The site on this STAS/SEC14 domain-containing protein from Bacteroidota posed a mixed chemical problem. Its helices and neighboring strands presented hydrophobic side chains among acidic and amide groups, so a binder had to cover nonpolar surface without stranding polar groups. The binder was a nanobody (VHH), numbered sequentially along its chain. All structures and binding effects below were model predictions, not experimental findings.

Target sequence: MEKKAHITKIVDDHILYFRFLKGNALENYQVGLQECKDNMALPNVDVIVVVVEDDNTMFNKEMQDIWIMTGDLADQNGLVKWGVVVPSLAKEITIQYLVQGGQDGDRNYEHFISTDEEEVIAWAKSK

Starting nanobody: EVQLQASGGGFVQPGGSLRLSCAASGATSNIHAPGWFRQAPGKEREFVSAIRWYNPNKHYYADSVKGRFTISRDNSKNTVYLQMNSLRAEDTATYYCAWLFRDLTRGSYLYWGQGTQVTVSS

Folding the sequences together gives this model.
């Protein structure tokens, strides 16, 4: 059985936790988007936390579109928070841009991007 | 509630230099990391550089500008600078300052300044 390129779980019954492991390729992001879509439809889920381990992950047009589409789905499903753990300051700023909805984005959820996983988890669990 | 004013753009020949400034006013508590993006016509906005406000030894550059651009900041003026040396035609773009704020209660947010045009042409 092939090992997964990512980990998906529900934390505290309402937080969709999604971890992209190192060495991810574009097709793994596409699989992850489908898992996010399926799990966002669960009636309890209203918070997402994404962890990006790999600082070498390229943010070409296709990957940026995946982040934007995930935000669209989060709004459509009424999510209230999206936290992201990133490996570097450059990724903090780049991912913040995408999670905010890009150049002209206007999102209904609060967002928090940090390099510190404990900080993001604590924020995601806070009211 | 935060206002960002960018300035310093202009026309320059290849090999020339420009210095961009971006001053923040208004509610400037919780500053985490100011930086710069740029956007050429028909292209996506791209990251250029960023600096940690309270630890300026932590700074980053896009590969395309490393060694040519230098980011710095002045806490007393709530201002970030981008010194652009050895400019090339491909550096032609509208440059936007972007300031990342982070508050453990309210979350994080990237605020944008108005763009300033940089044109590198013979």
């Amino acid at each position: 059985m092939e090992k997964k390129a990512h980990i998906t779980k529900i934390v505290d019954d309402h937080i969709l936790y999604f971890r992209f492991l190192k060495g991810n390729a574009l097709e793994n992001y596409q699989v992850g988007l489908q898992e996010c879509k399926d799990n966002m439809a669960l009636p309890n889920v209203d918070v997402i936390v994404v962890v990006v381990e790999d600082d070498n992950t390229m943010f070409n047009k296709e990957m940026q579109d995946i982040w934007i589409m995930t935000g669209d789905l989060a709004d459509q499903n009424g999510l209230v928070k999206w936290g992201v753990v990133v490996p570097s300051l450059a990724k903090e700023i780049t991912i913040q841009y995408l999670v905010q909805g890009g150049q002209d984005g206007d999102r209904n959820y609060e967002h928090f991007i940090s390099t510190d996983e404990e900080e993001v988890i604590a924020w995601a669990k806070s009211k | 509630e935060v206002q960002l004013q960018a300035s310093g753009g202009g026309f320059v020949q290849p090999g020339g230099s420009l210095r961009l400034s971006c001053a923040a006013s208004g509610a400037t508590s919780n500053i985490h990391a100011p930086g710069w993006f740029r956007q050429a016509p028909g292209k996506e906005r791209e990251f250029v550089s960023a600096i940690r406000w309270y630890n300026p030894n932590k700074h980053y550059y896009a590969d395309s500008v490393k060694g040519r651009f230098t980011i710095s900041r002045d806490n007393s003026k709530n201002t970030v600078y981008l010194q652009m040396n050895s400019l090339r035609a491909e550096d032609t773009a509208t440059y936007y300052c972007a300031w990342l704020f982070r508050d453990l209660t309210r979350g994080s947010y990237l605020y944008w300044g108005q763009g300033t045009q940089v044109t590198v042409s013979s």

Each step edited the baseline, the best design up to that point. Edited positions always belonged to the binder.

## Step 1: p.Arg102Ser

Arg102 in CDR3 formed a salt bridge with target Glu92, packed against Phe112 and Ser114, and hydrogen-bonded to Ser114. Predicted binding strength for p.Arg102Ser seemed lower than for the baseline. Serine only grazed target Phe112 and Ile113, probably lacking the reach and charge to replace arginine.

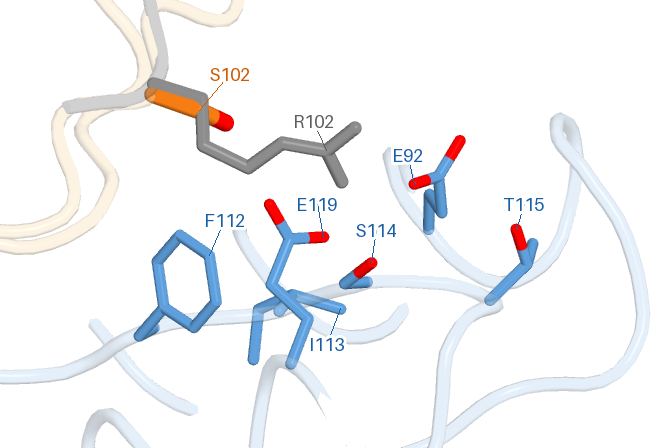
The p.Arg102Ser edit near target Glu92, Phe112 and Ser114, with the old side chain gray, the new one orange and target residues blue. The close-ups each come from a single predicted structure, whose polar contacts are dashed; some don't hold up in repeat predictions, and the text doesn't count them.

## Step 2: p.His32Asn and p.Asn55Asp

His32 in CDR1 hydrogen-bonded to target Glu92, while Asn55 in CDR2 had no stable contact. As a result of p.His32Asn and p.Asn55Asp, much predicted affinity was gained, and both were carried forward. Asn32 only brushed Glu92, Asp55 made no lasting contact, and binder Arg102 lost its hydrogen bond to target Ser114. These contacts did not explain the gain, and neither edit could be credited alone.

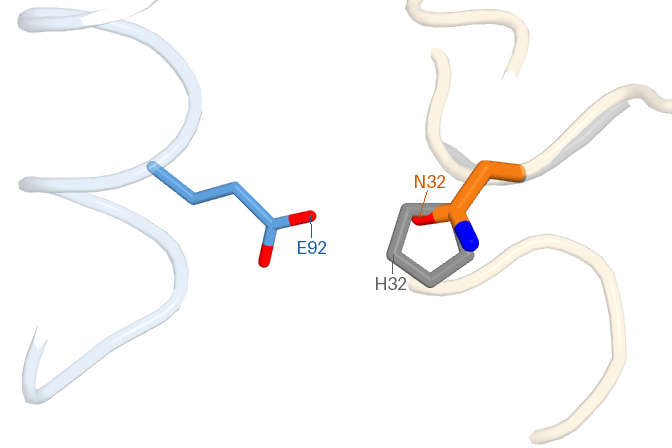
The p.His32Asn edit beside target Glu92.

## Step 3: p.Leu110Phe

Leu110 in CDR3 rested on target Ile93 and Tyr97, with its backbone hydrogen-bonded to Gln100. The computed effect of p.Leu110Phe on binding was unfavorable. The ring also packed against target Gln96 and Gln100, but the backbone bond disappeared, as did a bond from binder Ser108 to Gln96. Extra bulk may have pushed the loop out of alignment.

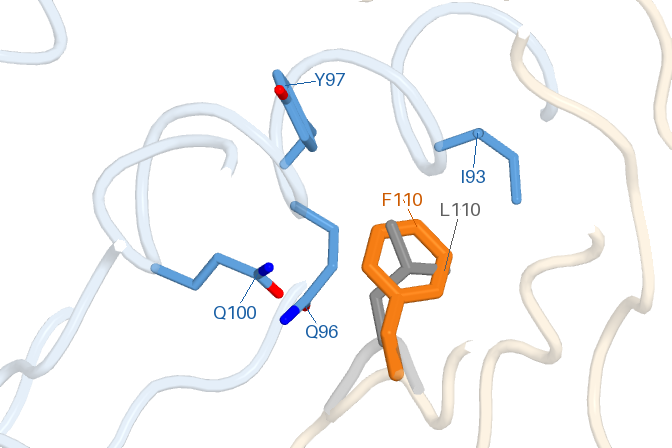
The p.Leu110Phe edit among target Ile93, Gln96, Tyr97 and Gln100.

## Step 4: p.Ser108Val

Ser108 in CDR3 hydrogen-bonded to target Gln96, His111 and the Ile113 backbone, and lay against Phe112. With p.Ser108Val, the binder was predicted to bind far more weakly than the baseline. No reliable bound arrangement emerged. Valine has no hydroxyl, suggesting that this group helped fasten the loop between the target's helix and strand.

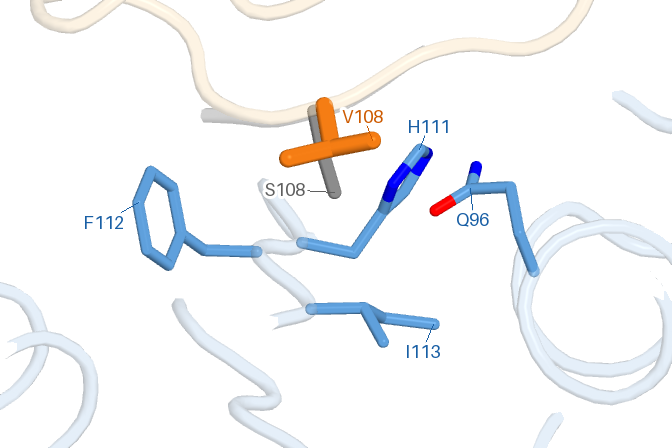
The p.Ser108Val edit near target Gln96, His111, Phe112 and Ile113.

## Step 5: p.Arg102His and p.Leu104Arg

In this baseline, Arg102 formed salt bridges with target Glu92 and Glu119 and also contacted Phe112, Ile113 and Ser114. Leu104, nearby in CDR3, packed against Phe112 and Glu119. In terms of modelled binding, p.Arg102His with p.Leu104Arg was neither a clear gain nor a loss, and the baseline stood. His102 hydrogen-bonded to Glu92 and kept the strand contacts, while Arg104 skimmed target Glu119 and Trp123. Histidine may have preserved enough of arginine's role, although the separate effects were unresolved.

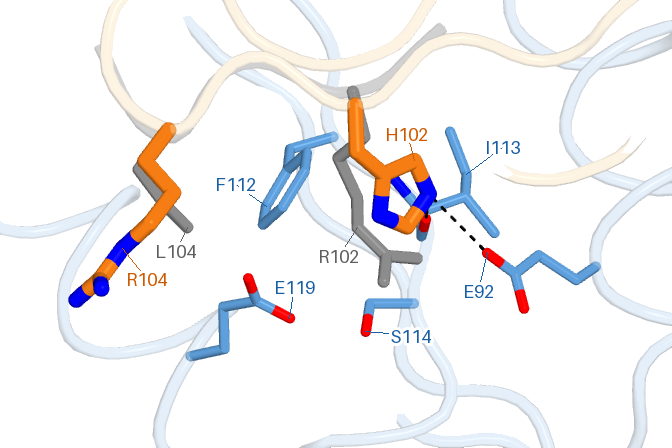
The p.Arg102His and p.Leu104Arg edits near target Glu92, Phe112 and Glu119.

## Step 6: p.Arg52Met

Arg52 in CDR2 lay against target Leu89 and formed a salt bridge with Glu92. Predicted binding strength for p.Arg52Met seemed far lower than for the baseline. Methionine kept the Leu89 contact but offered Glu92 no partner, which pointed to the missing charge as a cause.

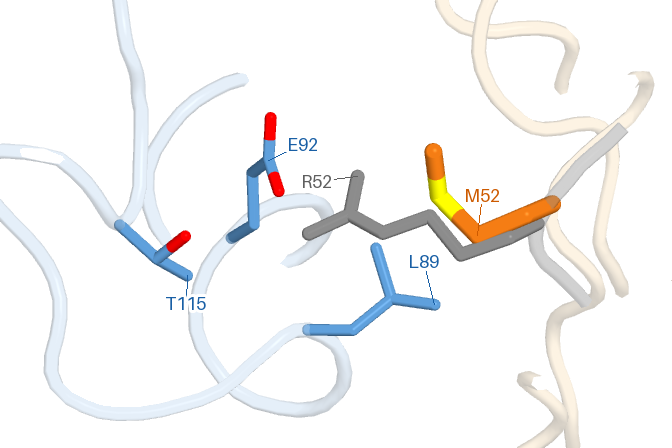
The p.Arg52Met edit near target Leu89 and Glu92.

## Step 7: p.Arg52Ala

As a result of p.Arg52Ala, which shortened the side chain spanning target Leu89 and Glu92, predicted affinity was lost. Alanine hardly reached Leu89 and made no salt bridge, while binder Ala33 took up packing there in place of Ala50. Loss of charge was again a likely cause, but the contacts did not show why methionine had fared worse.

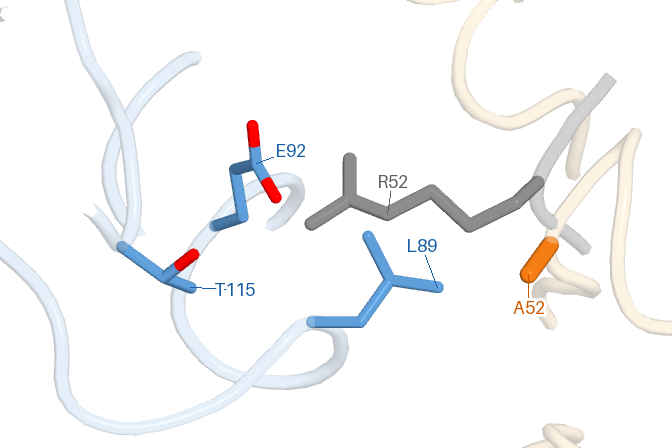
The p.Arg52Ala edit near target Leu89 and Glu92.

## Step 8: p.Arg52Tyr

The p.Arg52Tyr edit put a phenol where arginine had met target Leu89 and Glu92. Its computed effect on binding was unfavorable. Tyrosine packed against Leu89 and hydrogen-bonded to Glu92, so both partners were retained, but a neutral bond apparently could not replace the ion pair.

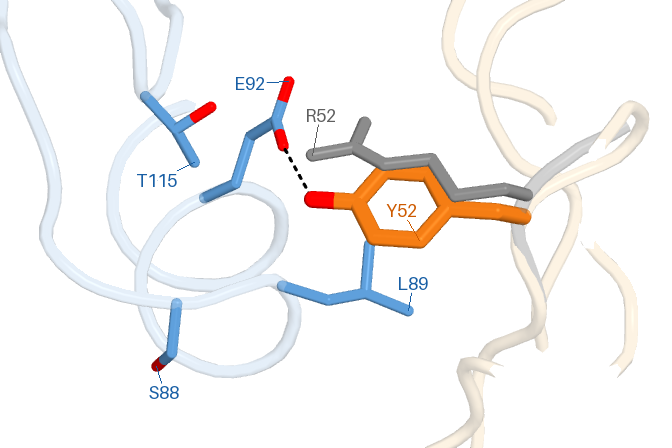
The p.Arg52Tyr edit near target Ser88, Leu89 and Glu92.

## Step 9: p.Arg52Gln

The p.Arg52Gln edit presented an amide to arginine's partners, target Leu89 and Glu92. This binder was expected to bind more weakly than the baseline. Glutamine retained only the Leu89 packing, and a new bond from binder Asn32 to Glu92 did not appear to compensate. Every neutral replacement had fallen short, consistent with a need for positive charge.

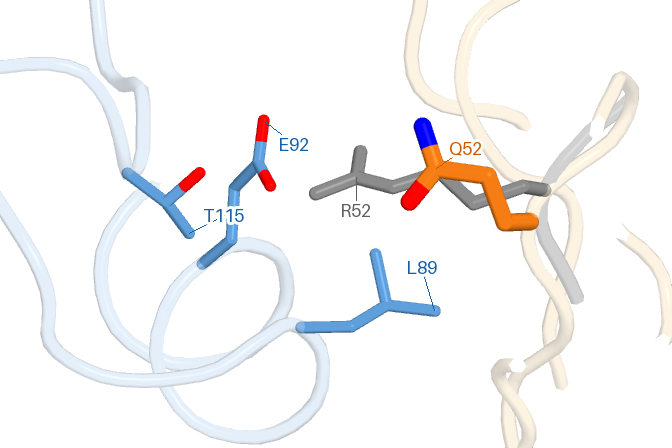
The p.Arg52Gln edit near target Leu89 and Glu92.

## Step 10: p.Leu110Trp

Leu110 still covered target Ile93 and Tyr97 and bonded through its backbone to Gln100. In terms of predicted binding, p.Leu110Trp was a large setback from the baseline. The variant could not be placed on the target with confidence. Together with the phenylalanine result, this suggested a space that suited leucine but was too tight for aromatic rings.

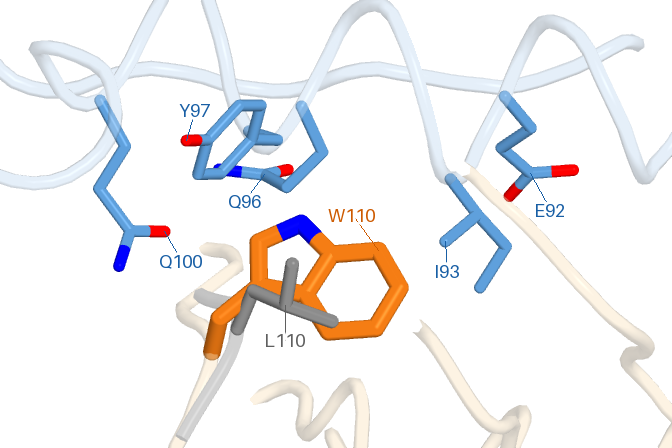
The p.Leu110Trp variant laid onto the earlier design's pose, near target Ile93, Tyr97 and Gln100.

## Step 11: p.Ala50Met and p.Leu100Gln

Ala50 in CDR2 touched target Leu89, and Leu100 in CDR3 packed against Glu92, Ile93 and Gln96. Modelled binding strength for p.Ala50Met with p.Leu100Gln seemed lower than for the baseline. Met50 contacted Ile93 instead of Leu89, Gln100 kept Ile93 and hydrogen-bonded to Gln96, and binder Arg102 lost its salt bridge to target Glu119. Added bulk or added polarity over the hydrophobic patch could have been responsible.

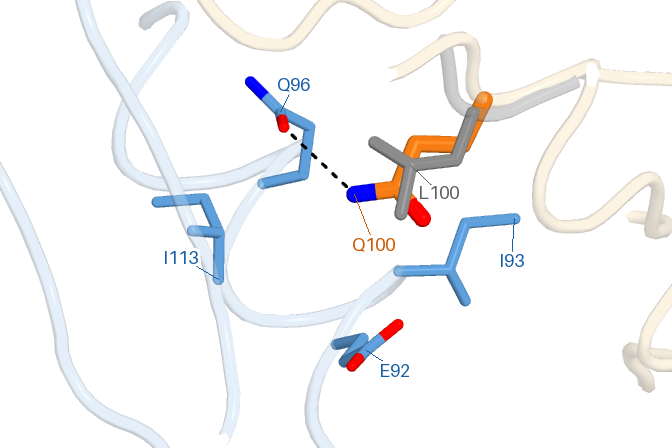
The p.Leu100Gln edit near target Glu92, Ile93 and Gln96.

## Step 12: p.Ser108Thr

Ser108 linked target Gln96 to the strand running from His111 to Ile113. As a result of p.Ser108Thr, predicted affinity was gained, and this variant became the baseline. Threonine preserved all of serine's contacts. Elsewhere, the binder's Thr105 backbone gained a hydrogen bond to target Trp123, while Arg102 released Ile113 and Ser114. The added methyl may have steadied the loop, and the contrast with similarly shaped valine implicated the hydroxyl.

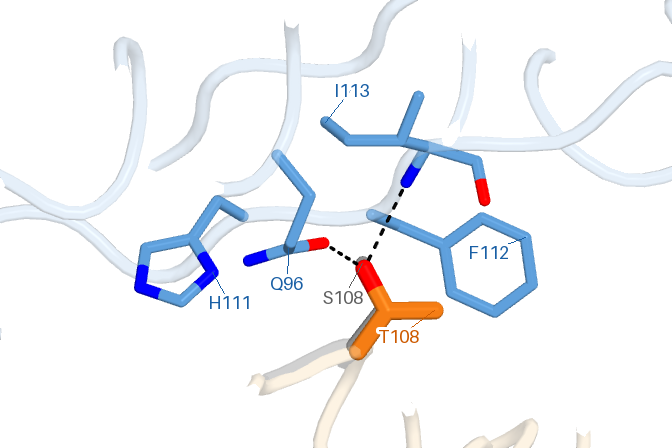
The p.Ser108Thr edit near target Gln96, His111, Phe112 and Ile113.

## Step 13: p.Leu104Tyr

Leu104 lay against target Phe112 and Glu119. The computed effect of p.Leu104Tyr on binding was essentially null, and leucine was retained. Tyrosine kept both contacts and hydrogen-bonded to Glu119, but binder Thr105 lost its bond to target Trp123. The changes may have cancelled.

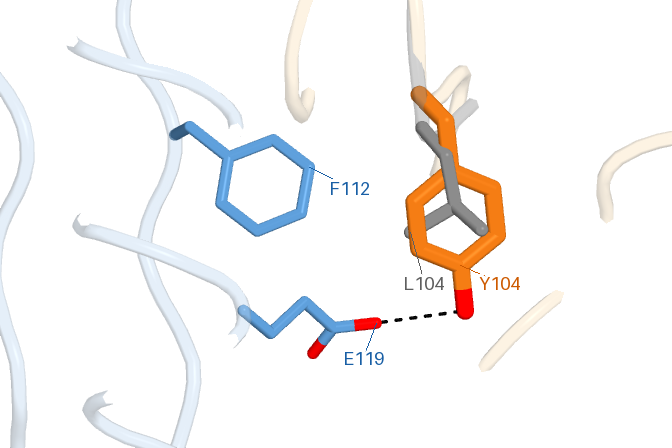
The p.Leu104Tyr edit beside target Phe112 and Glu119.

## Step 14: p.Tyr109Gly

Tyr109 in CDR3 packed against target Gln100. With p.Tyr109Gly, the binder was predicted to bind more weakly than the baseline. Glycine made only glancing contact with target Gln96, Gln100 and His111, and the bond from binder Thr105 to target Trp123 vanished. Removing the ring probably cost both packing and loop rigidity.

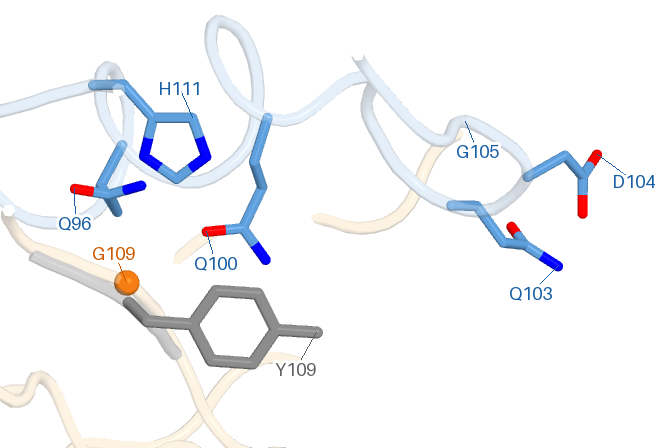
The p.Tyr109Gly edit near target Gln96, Gln100 and His111.

## Step 15: p.Asp103Gly and p.Thr108Val

Asp103 in CDR3 scarcely met target Phe112, whereas Thr108 held the hydrogen bonds to Gln96, His111 and Ile113. In terms of expected binding, p.Asp103Gly with p.Thr108Val was a major decline from the baseline. No dependable complex was obtained. Valine alone had behaved similarly in step 4, so hydroxyl loss was a plausible cause, and glycine's contribution remained unknown.

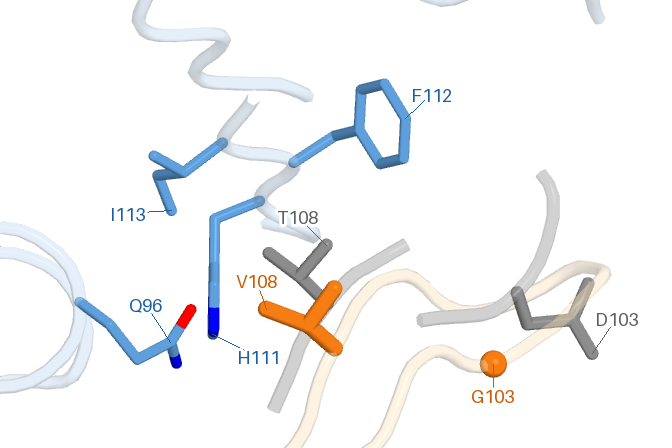
The p.Thr108Val and p.Asp103Gly edits, with target Gln96, His111, Phe112 and Ile113.

## Step 16: p.Leu100Trp

Leu100 sat against target Glu92, Ile93 and Gln96. Predicted binding strength for p.Leu100Trp seemed far lower than for the baseline. Tryptophan kept those contacts, reached target Leu89 and Ile113, and hydrogen-bonded to Gln96. This broader contact did not explain the loss, although the indole may have crowded the center of the interface.

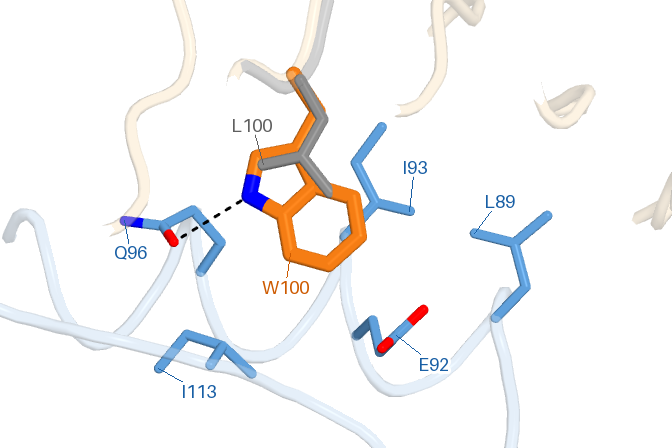
The p.Leu100Trp edit among target Leu89, Glu92, Ile93, Gln96 and Ile113.

## Step 17: p.Asp103Pro

Asp103 had only marginal contact with target Phe112. As a result of p.Asp103Pro, much predicted affinity was lost. Proline made no persistent contact, and binder Leu104, Phe47 and Tyr60 parted from target Phe112, Ile93 and Ala90, respectively. Its constrained backbone probably reshaped CDR3 and shifted how the nanobody sat.

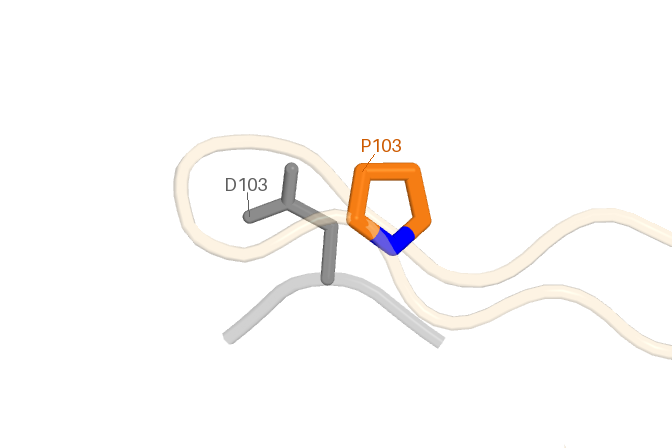
The p.Asp103Pro edit, with no target residue close enough to be drawn.

## Step 18: p.Lys58Asp

Lys58 in CDR2 only brushed target Leu89. The computed effect of p.Lys58Asp on binding was favorable, and the edit was kept. Aspartate packed against Leu89 as binder Arg52 left it, and the contacts with target Gln103 rearranged. A shorter side chain may have fitted better, but the contacts did not explain any benefit from reversing the charge.

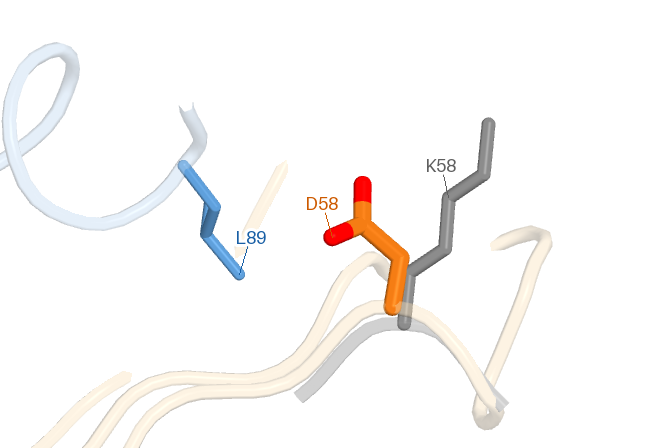
The p.Lys58Asp edit beside target Leu89.

## What the predictions favored

The best design combined p.His32Asn, p.Asn55Asp, p.Lys58Asp and p.Ser108Thr. It had a confidently modelled interface and was predicted to bind far better than the starting nanobody.

Final nanobody: EVQLQASGGGFVQPGGSLRLSCAASGATSNINAPGWFRQAPGKEREFVSAIRWYDPNDHYYADSVKGRFTISRDNSKNTVYLQMNSLRAEDTATYYCAWLFRDLTRGTYLYWGQGTQVTVSS

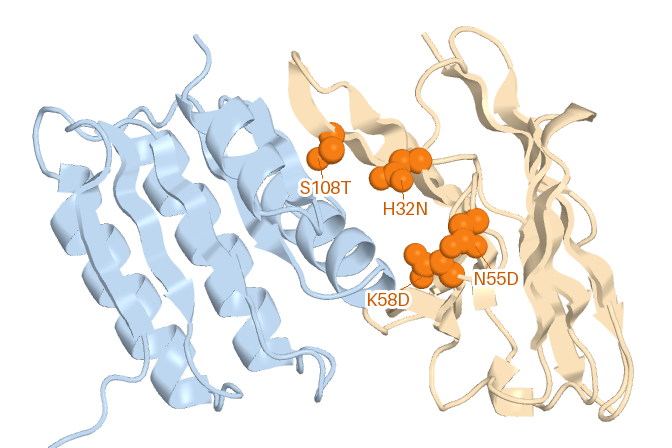
The final complex, with the target pale blue, the binder pale orange and side chains differing from the start as orange spheres.

The predictions favored close nonpolar cover over target Leu89, Ala90, Ile93 and Tyr97. The binder supplied much of it through framework Phe37, Phe47, Tyr60 and Trp112, which were never varied, together with Ala50, Leu100 and Leu110. Leucine was preferred to the aromatic replacements tried at 100 and 110, even though some of those touched more of the target.

The key polar preferences were arginine at binder position 52, paired with target Glu92, and a small hydroxyl side chain at 108, preferably threonine, joining target Gln96 to the His111–Ile113 strand. Binder positions 102 and 109 favored arginine over serine and tyrosine over glycine, although histidine was tolerated at 102 alongside Arg104. Position 104 accepted leucine or tyrosine. Asp58 was preferred to lysine, while Asn32 and Asp55 were supported only as a pair.

The models argued against neutralizing binder position 52, removing the hydroxyl at 108, crowding 100 or 110, and placing proline at 103.